# Minibinder substitutions against a WS6 aldolase

The target was 2,4-dihydroxyhept-2-ene-1,7-dioic acid aldolase from candidate division WS6 bacterium GW2011_GWF2_39_15.

Target sequence: MNVNTYIKEFDKWSALKKSIEKRSVIPYFKEKDIWWINMGVNIGYEEDGKGEEFKRPVLILKKLGKYSFLGIPLSTKIKERIGYLKLYFKGEIVSAIISQMRIYSTKRILRKMGRIDNNQFDRIKGDIWKMYFCPPNITKGVKGY

Starting minibinder: SKERLEEVKKELKEELKAKGLTDEQVEQALKSFDYIAENYMPNFGPPEHLKEFVLVMIEWKFGPNQ

Predicted structure:
């Protein structure tokens, strides 16, 4: 094996998933919260979790009944592209990747990092509306990527 | 499945009408449902989750707390 090549730890994640599936105690969480969750490893350039817990911060958009929530992954990588929004949190600018918004099981929830303010939450809701309900405008040029 | 997606879309239409949306608002939501299913379906998994998302967005946009 070439030890200098990044290798996604799919087998370790698969083992952890079995443990996550058995969880029955879910912390109390609210909309606008940011929590570490077990994100896992995904395909290609989709956001992966990091460390032994395969964890990533996620913004809680909406609780969907008892067992699910709608969430947006966060990243320290700042990009000027559609689907990447700047979010101010704990004195830092991070990306909220609304193009990778997902419904997650509440069993993935780990530890709370904090909350965002109403102004930022309202802005993010508006941008989600634009992205999903207002299809991209094709103006003069080609909208690729 | 495609059959299940159409069943869920019909359910969404009836739920939106029950909320008192105008015909134009209902048509916009159904067009968005189709657009999201075509372009972002992996984000949501089963069609029922897409319906839940659309209903959330409609409530945020047109609900009594506008």
């Amino acid at each position: 094996m070439n030890v200098n090549t990044y290798i996604k730890e799919f087998d370790k994640w698969s083992a952890l998933k079995k443990s996550i599936e058995k969880r029955s105690v879910i912390p109390y969480f609210k909309e606008k919260d940011i929590w570490w969750i077990n994100m896992g490893v995904n395909i290609g350039y989709e956001e992966d979790g990091k460390g032994e817990e395969f964890k990533r911060p996620v913004l809680i958009l909406k609780k969907l009944g008892k067992y699910s929530f709608l969430g947006i992954p966060l990243s320290t990588k700042i990009k000027e592209r559609i689907g990447y929004l700047k979010l101010y949190f704990k004195g830092e600018i991070v990306s909220a990747i609304i193009s990778q918004m997902r419904i997650y099981s509440t069993k993935r929830i780990l530890r709370k990092m904090g909350r965002i303010d109403n102004n930022q939450f309202d802005r993010i809701k508006g941008d989600i509306w634009k992205m999903y309900f207002c299809p991209p405008n094709i103006t003069k040029g080609v909208k690729g990527y | 499945s495609k059959e299940r997606l159409e069943e869920v879309k019909k359910e969404l239409k009836e739920e939106l009408k029950a909320k008192g949306l105008t015909d134009e608002q209902v048509e916009q939501a159904l067009k968005s449902f189709d657009y999201i299913a075509e372009n972002y379906m992996p984000n949501f998994g089963p069609p029922e989750h897409l319906k839940e998302f659309v209903l959330v967005m409609i409530e945020w946009k047109f609900g009594p707390n506008q």

All structures and binding outcomes here are in silico predictions, not measurements.

## Round 1: Ser32→Val/Asn43→Ile

This pair ranked far lower than the starting design, which remained the working design. Both positions lay in binder helix 2. Val32 still met target Phe133, but Ile43 only grazed target Ser99 and Met101, whose backbone Asn43 had hydrogen-bonded. The binder also moved on the target. Losing that polar anchor plausibly contributed, though neither substitution was tested alone.

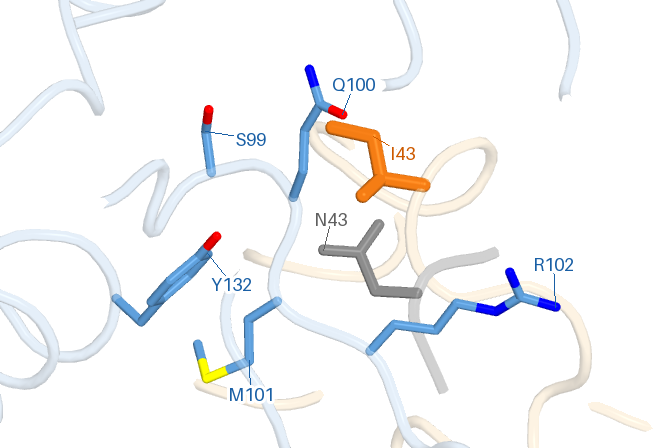
Asn43→Ile beside target Ser99, Met101 and Arg102, with the old side chain gray, the new one orange and target residues blue. Only one of the repeated predictions is pictured each time, with dashes for its possible hydrogen bonds; the text goes by what most predictions agree on, which may be fewer bonds.

## Round 2: Gln28→Lys/Glu38→Lys

These helix 2 substitutions were predicted to be neutral and were not kept. Gln28 had rested against target Trp129, whereas Lys28 just brushed target Phe133. Position 38 had no consistent partner with either charge, which may explain why the reversal was tolerated.

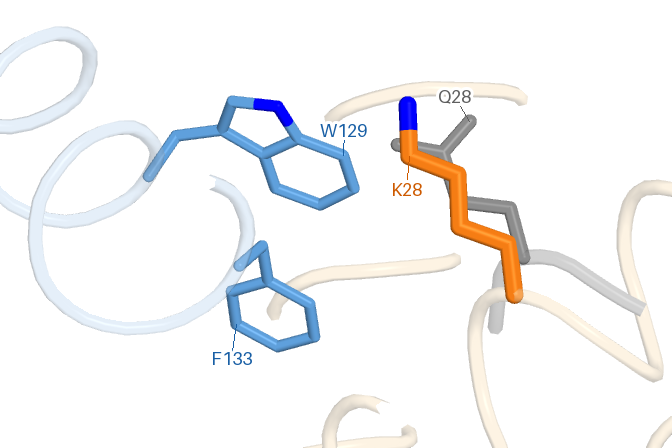
Gln28→Lys with target Trp129 and Phe133.

## Round 3: Trp60→Tyr/Lys61→Glu

The variant ranked level with the working design and was set aside. In helix 3, Tyr60 preserved the tryptophan's contacts with target Leu61 and Lys125 and added a hydrogen bond to that leucine's backbone. Binder Glu61 lay against target Trp129 as the lysine had, suggesting that this contact depended little on charge.

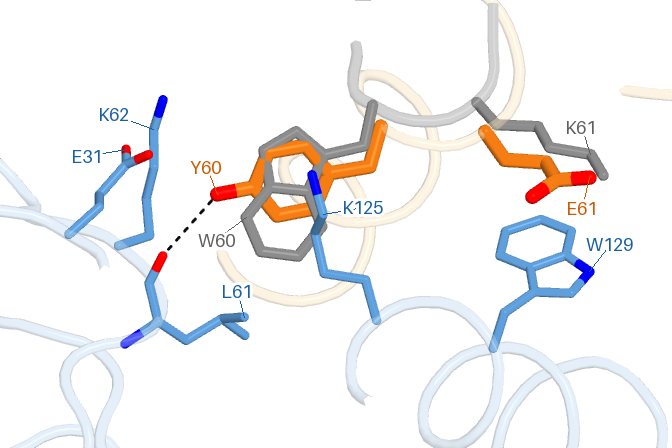
Trp60→Tyr/Lys61→Glu with target Leu61, Lys125 and Trp129.

## Round 4: Gln28→Lys/His49→Phe

This combination outperformed the starting design in silico and became the working design. Lys28 retained only a faint contact with target Trp129. In helix 3, Phe49 took the histidine's place against target Ile103, offering an aliphatic side chain a less polar partner. Binder Asn43 also gained contact with target Arg102. Since Lys28 had appeared in a neutral pair, Phe49 seemed the likelier contributor, but it was not isolated.

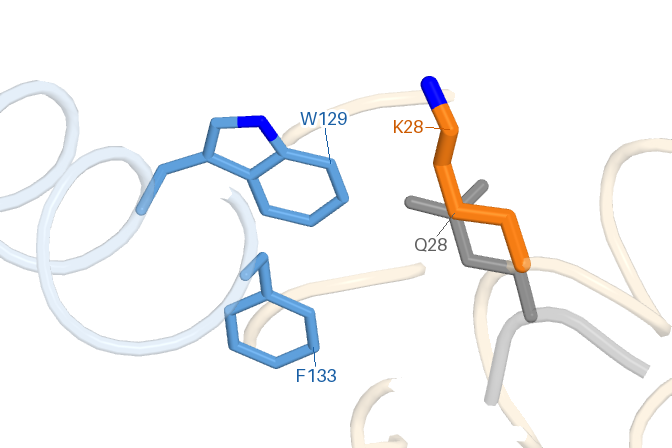
Gln28→Lys near target Trp129 and Phe133.

## Round 5: Pro42→Glu/Phe49→Tyr

The pair was predicted to be strongly deleterious and was dropped. Pro42, in helix 2, had made no lasting target contact, while Phe49 had leaned on target Ile103. The variant could not be placed reliably, so its contacts offered no explanation. A hydroxyl in nonpolar surroundings or a local shape change from losing proline could each have been costly.

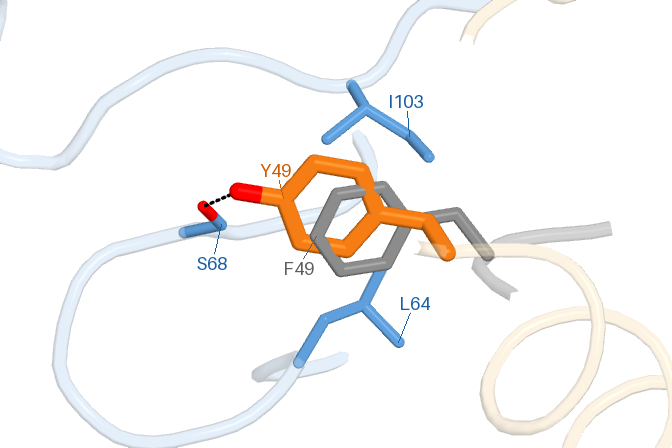
Phe49→Tyr with target Leu64, Ser68 and Ile103.

## Round 6: Ile36→Lys/Phe53→Tyr

These substitutions greatly underperformed in silico and were discarded. Ile36 in helix 2 had touched target Tyr132 and Phe133, and Phe53 in helix 3 had sat among those two plus Leu70, Met101 and Ile128. No dependable bound model emerged. Both substitutions brought polar groups to a hydrophobic patch, where shedding water was probably unfavorable.

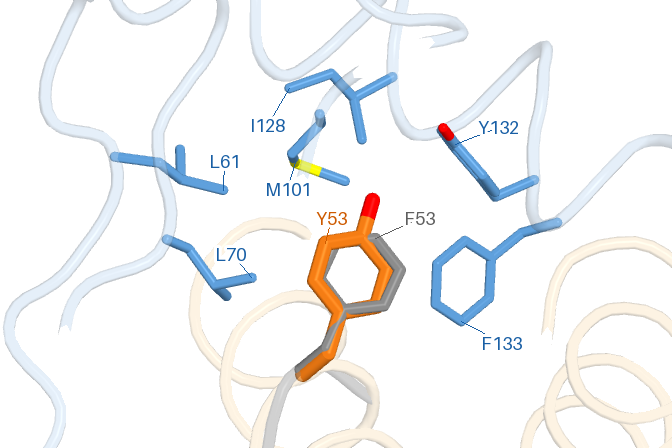
Phe53→Tyr laid onto the earlier design's pose, among target Leu70, Met101, Ile128, Tyr132 and Phe133.

## Round 7: Tyr40→Ile/Asn43→Ile

This helix 2 variant was far inferior by the score, leaving the working design unchanged. Ile40 kept the tyrosine's contact with target Tyr132 but lost Met131. Ile43 gave up the hydrogen bonds to target Ser99 and Met101, the Arg102 contact and a main-chain hydrogen bond with Ile103. As in round 1, the binder shifted, casting further suspicion on the shared isoleucine.

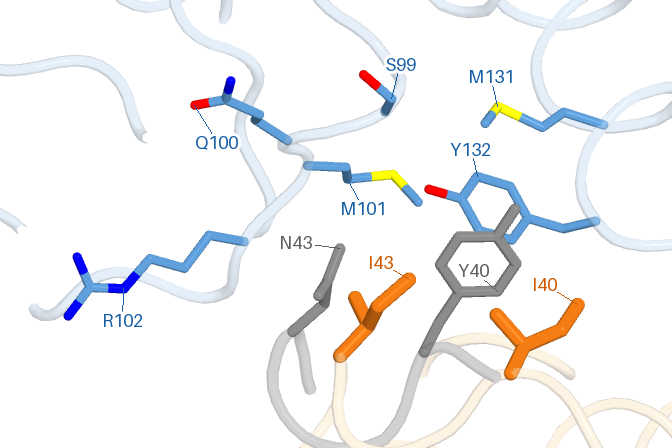
Tyr40→Ile/Asn43→Ile with target Ser99, Met101, Arg102, Met131 and Tyr132.

## Round 8: Glu52→Lys/Phe62→Lys

The two helix 3 lysines were predicted to impair binding severely and were not retained. Contact between position 52 and target Leu64 dwindled, and position 62 no longer engaged target Trp129. Besides removing an aromatic contact, the pair added positive charge near a surface bearing target Lys62 and Lys125. Either effect might have mattered.

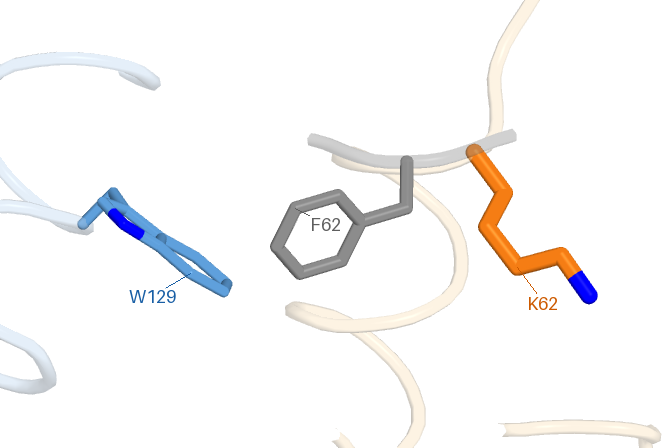
Binder Phe62→Lys with target Trp129.

## Round 9: Tyr40→Asn/Phe53→His

This pair ranked much lower and was rejected. Tyr40 had covered target Met131 and Tyr132, and Phe53 had occupied the hydrophobic patch around target Leu70 and Ile128. The new binding geometry was too uncertain to interpret, but smaller, more polar side chains presumably suited these surfaces poorly.

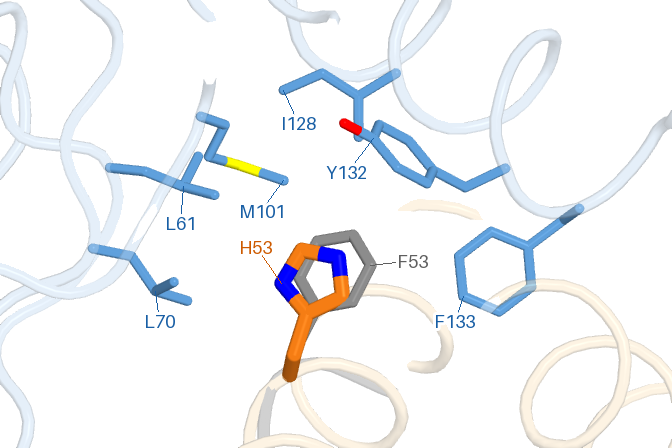
Phe53→His laid onto the earlier design's pose, among target Leu70, Met101, Ile128, Tyr132 and Phe133.

## Round 10: Val54→Ile/Val56→Trp

These helix 3 substitutions were predicted to improve binding, and both entered the working design. Ile54 maintained the valine's contact with target Phe133. Val56 had reached only target Lys62, whereas Trp56 also spanned Leu61, Phe121 and Lys125. A broad ring can cover both hydrophobic residues and the aliphatic stems of lysines, a plausible source of the gain. Elsewhere, binder Lys28 acquired a hydrogen bond to the target Phe133 backbone, while Asn43 lost its bond to target Ser99.

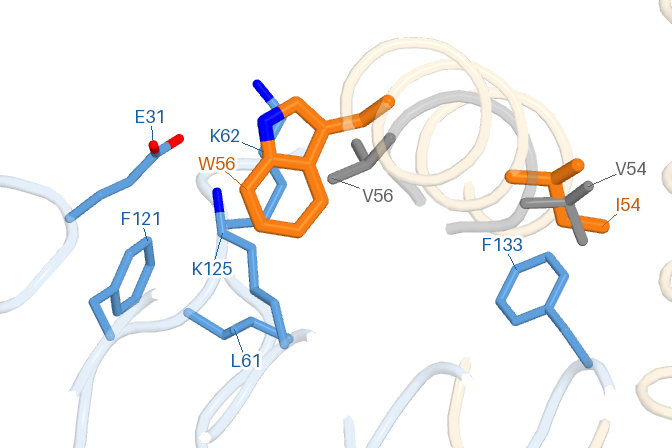
Val54→Ile/Val56→Trp with target Leu61, Lys62, Phe121, Lys125 and Phe133.

## Round 11: Gly45→Met/Ile58→Leu

The variant underperformed in silico and was not carried forward. Loop position 45 only skimmed target Ile103 with either residue. In helix 3, Leu58 stayed against target Trp129 and added the terminal Tyr145, while binder Lys28 lost its hydrogen bond and Trp56 lost target Phe121. These mixed changes did not clearly explain the result; the loop may have needed glycine's flexibility.

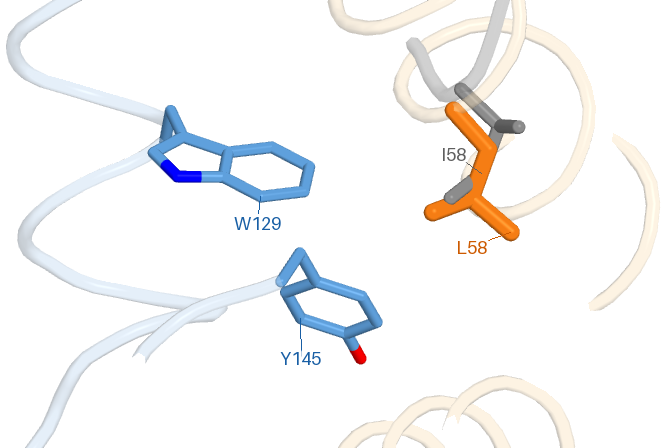
Ile58→Leu with target Trp129 and Tyr145.

## Round 12: Gln25→Asn/Asn43→Gln

This helix 2 exchange of amides was predicted to be neutral, so the working design stood. Position 25 went from no regular contact to a marginal one with target Tyr145. Gln43 preserved the interactions with target Met101, Arg102 and Ile103 and added a hydrogen bond to Tyr132. Either amide apparently served here.

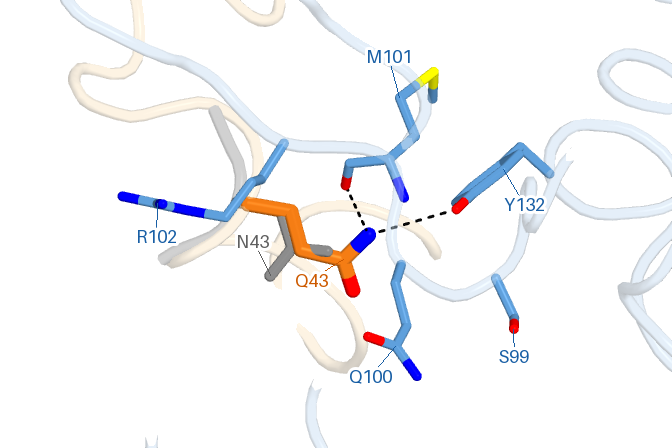
Asn43→Gln with target Met101, Arg102 and Tyr132.

## Round 13: Lys28→Met/Phe53→Met

The double methionine variant ranked lower and was abandoned. Met28 settled against target Trp129, forfeiting the lysine's hydrogen bond to the Phe133 backbone. Met53 kept target Leu70 and Phe133 but lost Met101 and Ile128. Hydrophobicity without the ring's shape may have been insufficient, although the two losses could not be separated.

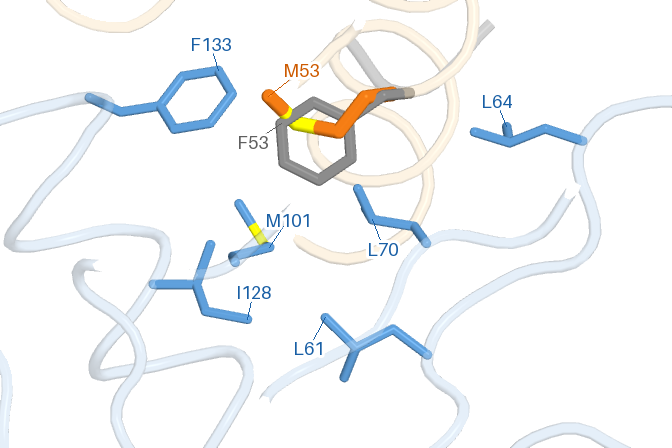
Phe53→Met with target Leu70, Met101, Ile128 and Phe133.

## Round 14: Ser32→Phe/Trp56→Ser

This combination was predicted to be highly deleterious and was not adopted. Phe32 reached only target Phe133, as the serine had. Ser56 retained target Lys62 but lost Leu61, Phe121 and Lys125. That fitted a preference for a large ring at position 56, though added bulk at position 32 might also have hurt.

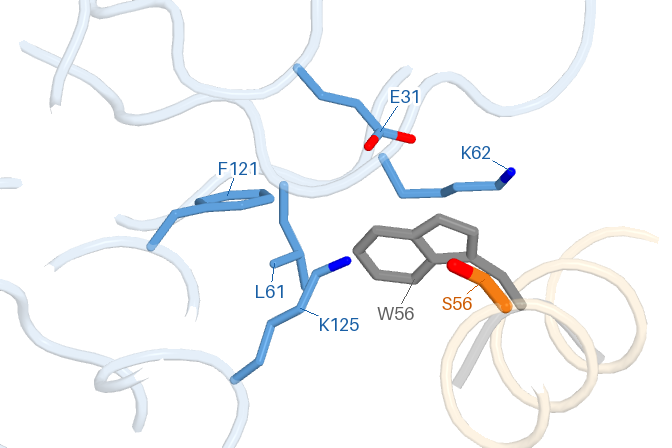
Trp56→Ser with target Leu61, Lys62, Phe121 and Lys125.

## Round 15: Leu21→Tyr/Trp56→Tyr

The two tyrosines proved superior by the score and were taken into the working design. Loop position 21 had no persistent target contact before or after. Tyr56 gave up target Phe121 but kept Leu61, Lys62 and Lys125, and formed hydrogen bonds to Glu31 and the Leu61 backbone. Combining an aromatic face with a well-placed hydroxyl probably helped, though an indirect effect of Tyr21 remained possible.

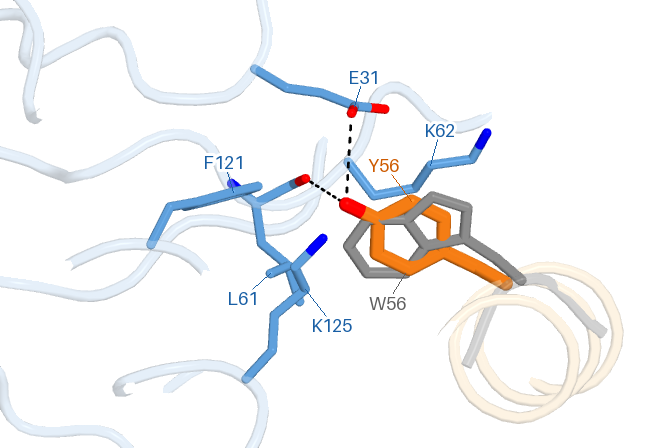
Trp56→Tyr with target Glu31, Leu61, Lys62 and Lys125.

## Round 16: Gly45→Pro/Lys61→Trp

This pair ranked far below the working design and was discarded. Gly45 had lightly touched target Ile103, and binder Lys61 had lain along target Trp129. The model found no trustworthy placement, leaving the cause open. Proline could have distorted the loop, or tryptophan could have crowded the target helix.

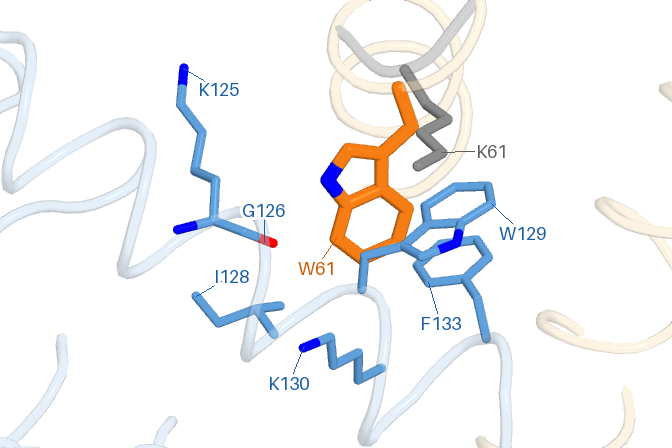
Lys61→Trp laid onto the earlier design's pose, near target Lys125, Trp129 and Phe133.

## Round 17: Asn43→Ile/Phe44→Leu

These helix 2 substitutions were predicted to impair binding and were left out. Ile43 kept the target Arg102 contact and the main-chain bond with Ile103, but lost the hydrogen bond to Met101. Leu44 reached only target Leu70, whereas the phenylalanine had also met Met101 and Tyr132. Both the missing amide and the reduced coverage may have contributed.

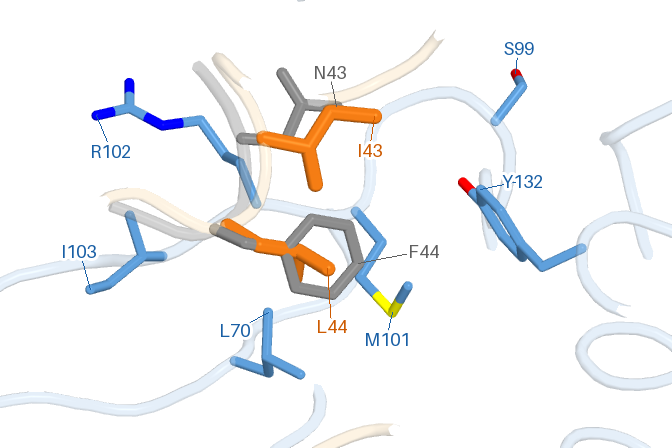
Asn43→Ile/Phe44→Leu with target Leu70, Met101, Arg102, Ile103 and Tyr132.

## The best design

The round 15 design was the best overall and ranked far higher than the start, with a confidently predicted interface. Its net substitutions were Leu21→Tyr/Gln28→Lys/His49→Phe/Val54→Ile/Val56→Tyr.

Final sequence: SKERLEEVKKELKEELKAKGYTDEQVEKALKSFDYIAENYMPNFGPPEFLKEFILYMIEWKFGPNQ

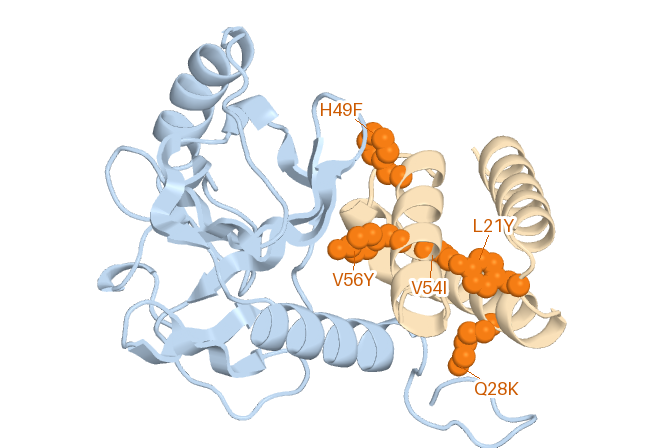
The whole final complex, with the target pale blue, the binder pale orange and side chains that differ from the start as orange spheres.

## What the target wanted from a binder

Because substitutions came in pairs, these preferences were inferences. The predictions favored a hydrophobic center, with binder Phe53 against target Leu61, Leu70, Met101, Ile128 and Phe133, flanked by binder Phe44 and Phe49. Binder Tyr35, Ile36 and Tyr40 covered target Tyr132, while binder Ile54, Met57, Ile58 and Phe62 lined the surface formed by target Trp129 and Phe133.

Polar groups were favored where they had partners. Position 43 suited an amide, Asn or Gln, bonding to the target Met101 backbone. Position 56 suited a large aromatic, especially tyrosine reaching target Glu31 and the Leu61 backbone. Binder Lys28 bonded to the target Phe133 backbone, and the design tolerated Lys38, Tyr60 and Glu61.

The predictions argued against replacing Phe53, even with tyrosine or methionine, and against isoleucine at 43 or serine at 56. Variants that replaced Ser32, Tyr40 or Gly45, or put lysine at 36 or at 52 and 62, also ranked lower. Overall, they favored continuous nonpolar coverage of the center, with hydrogen bonds at its edges.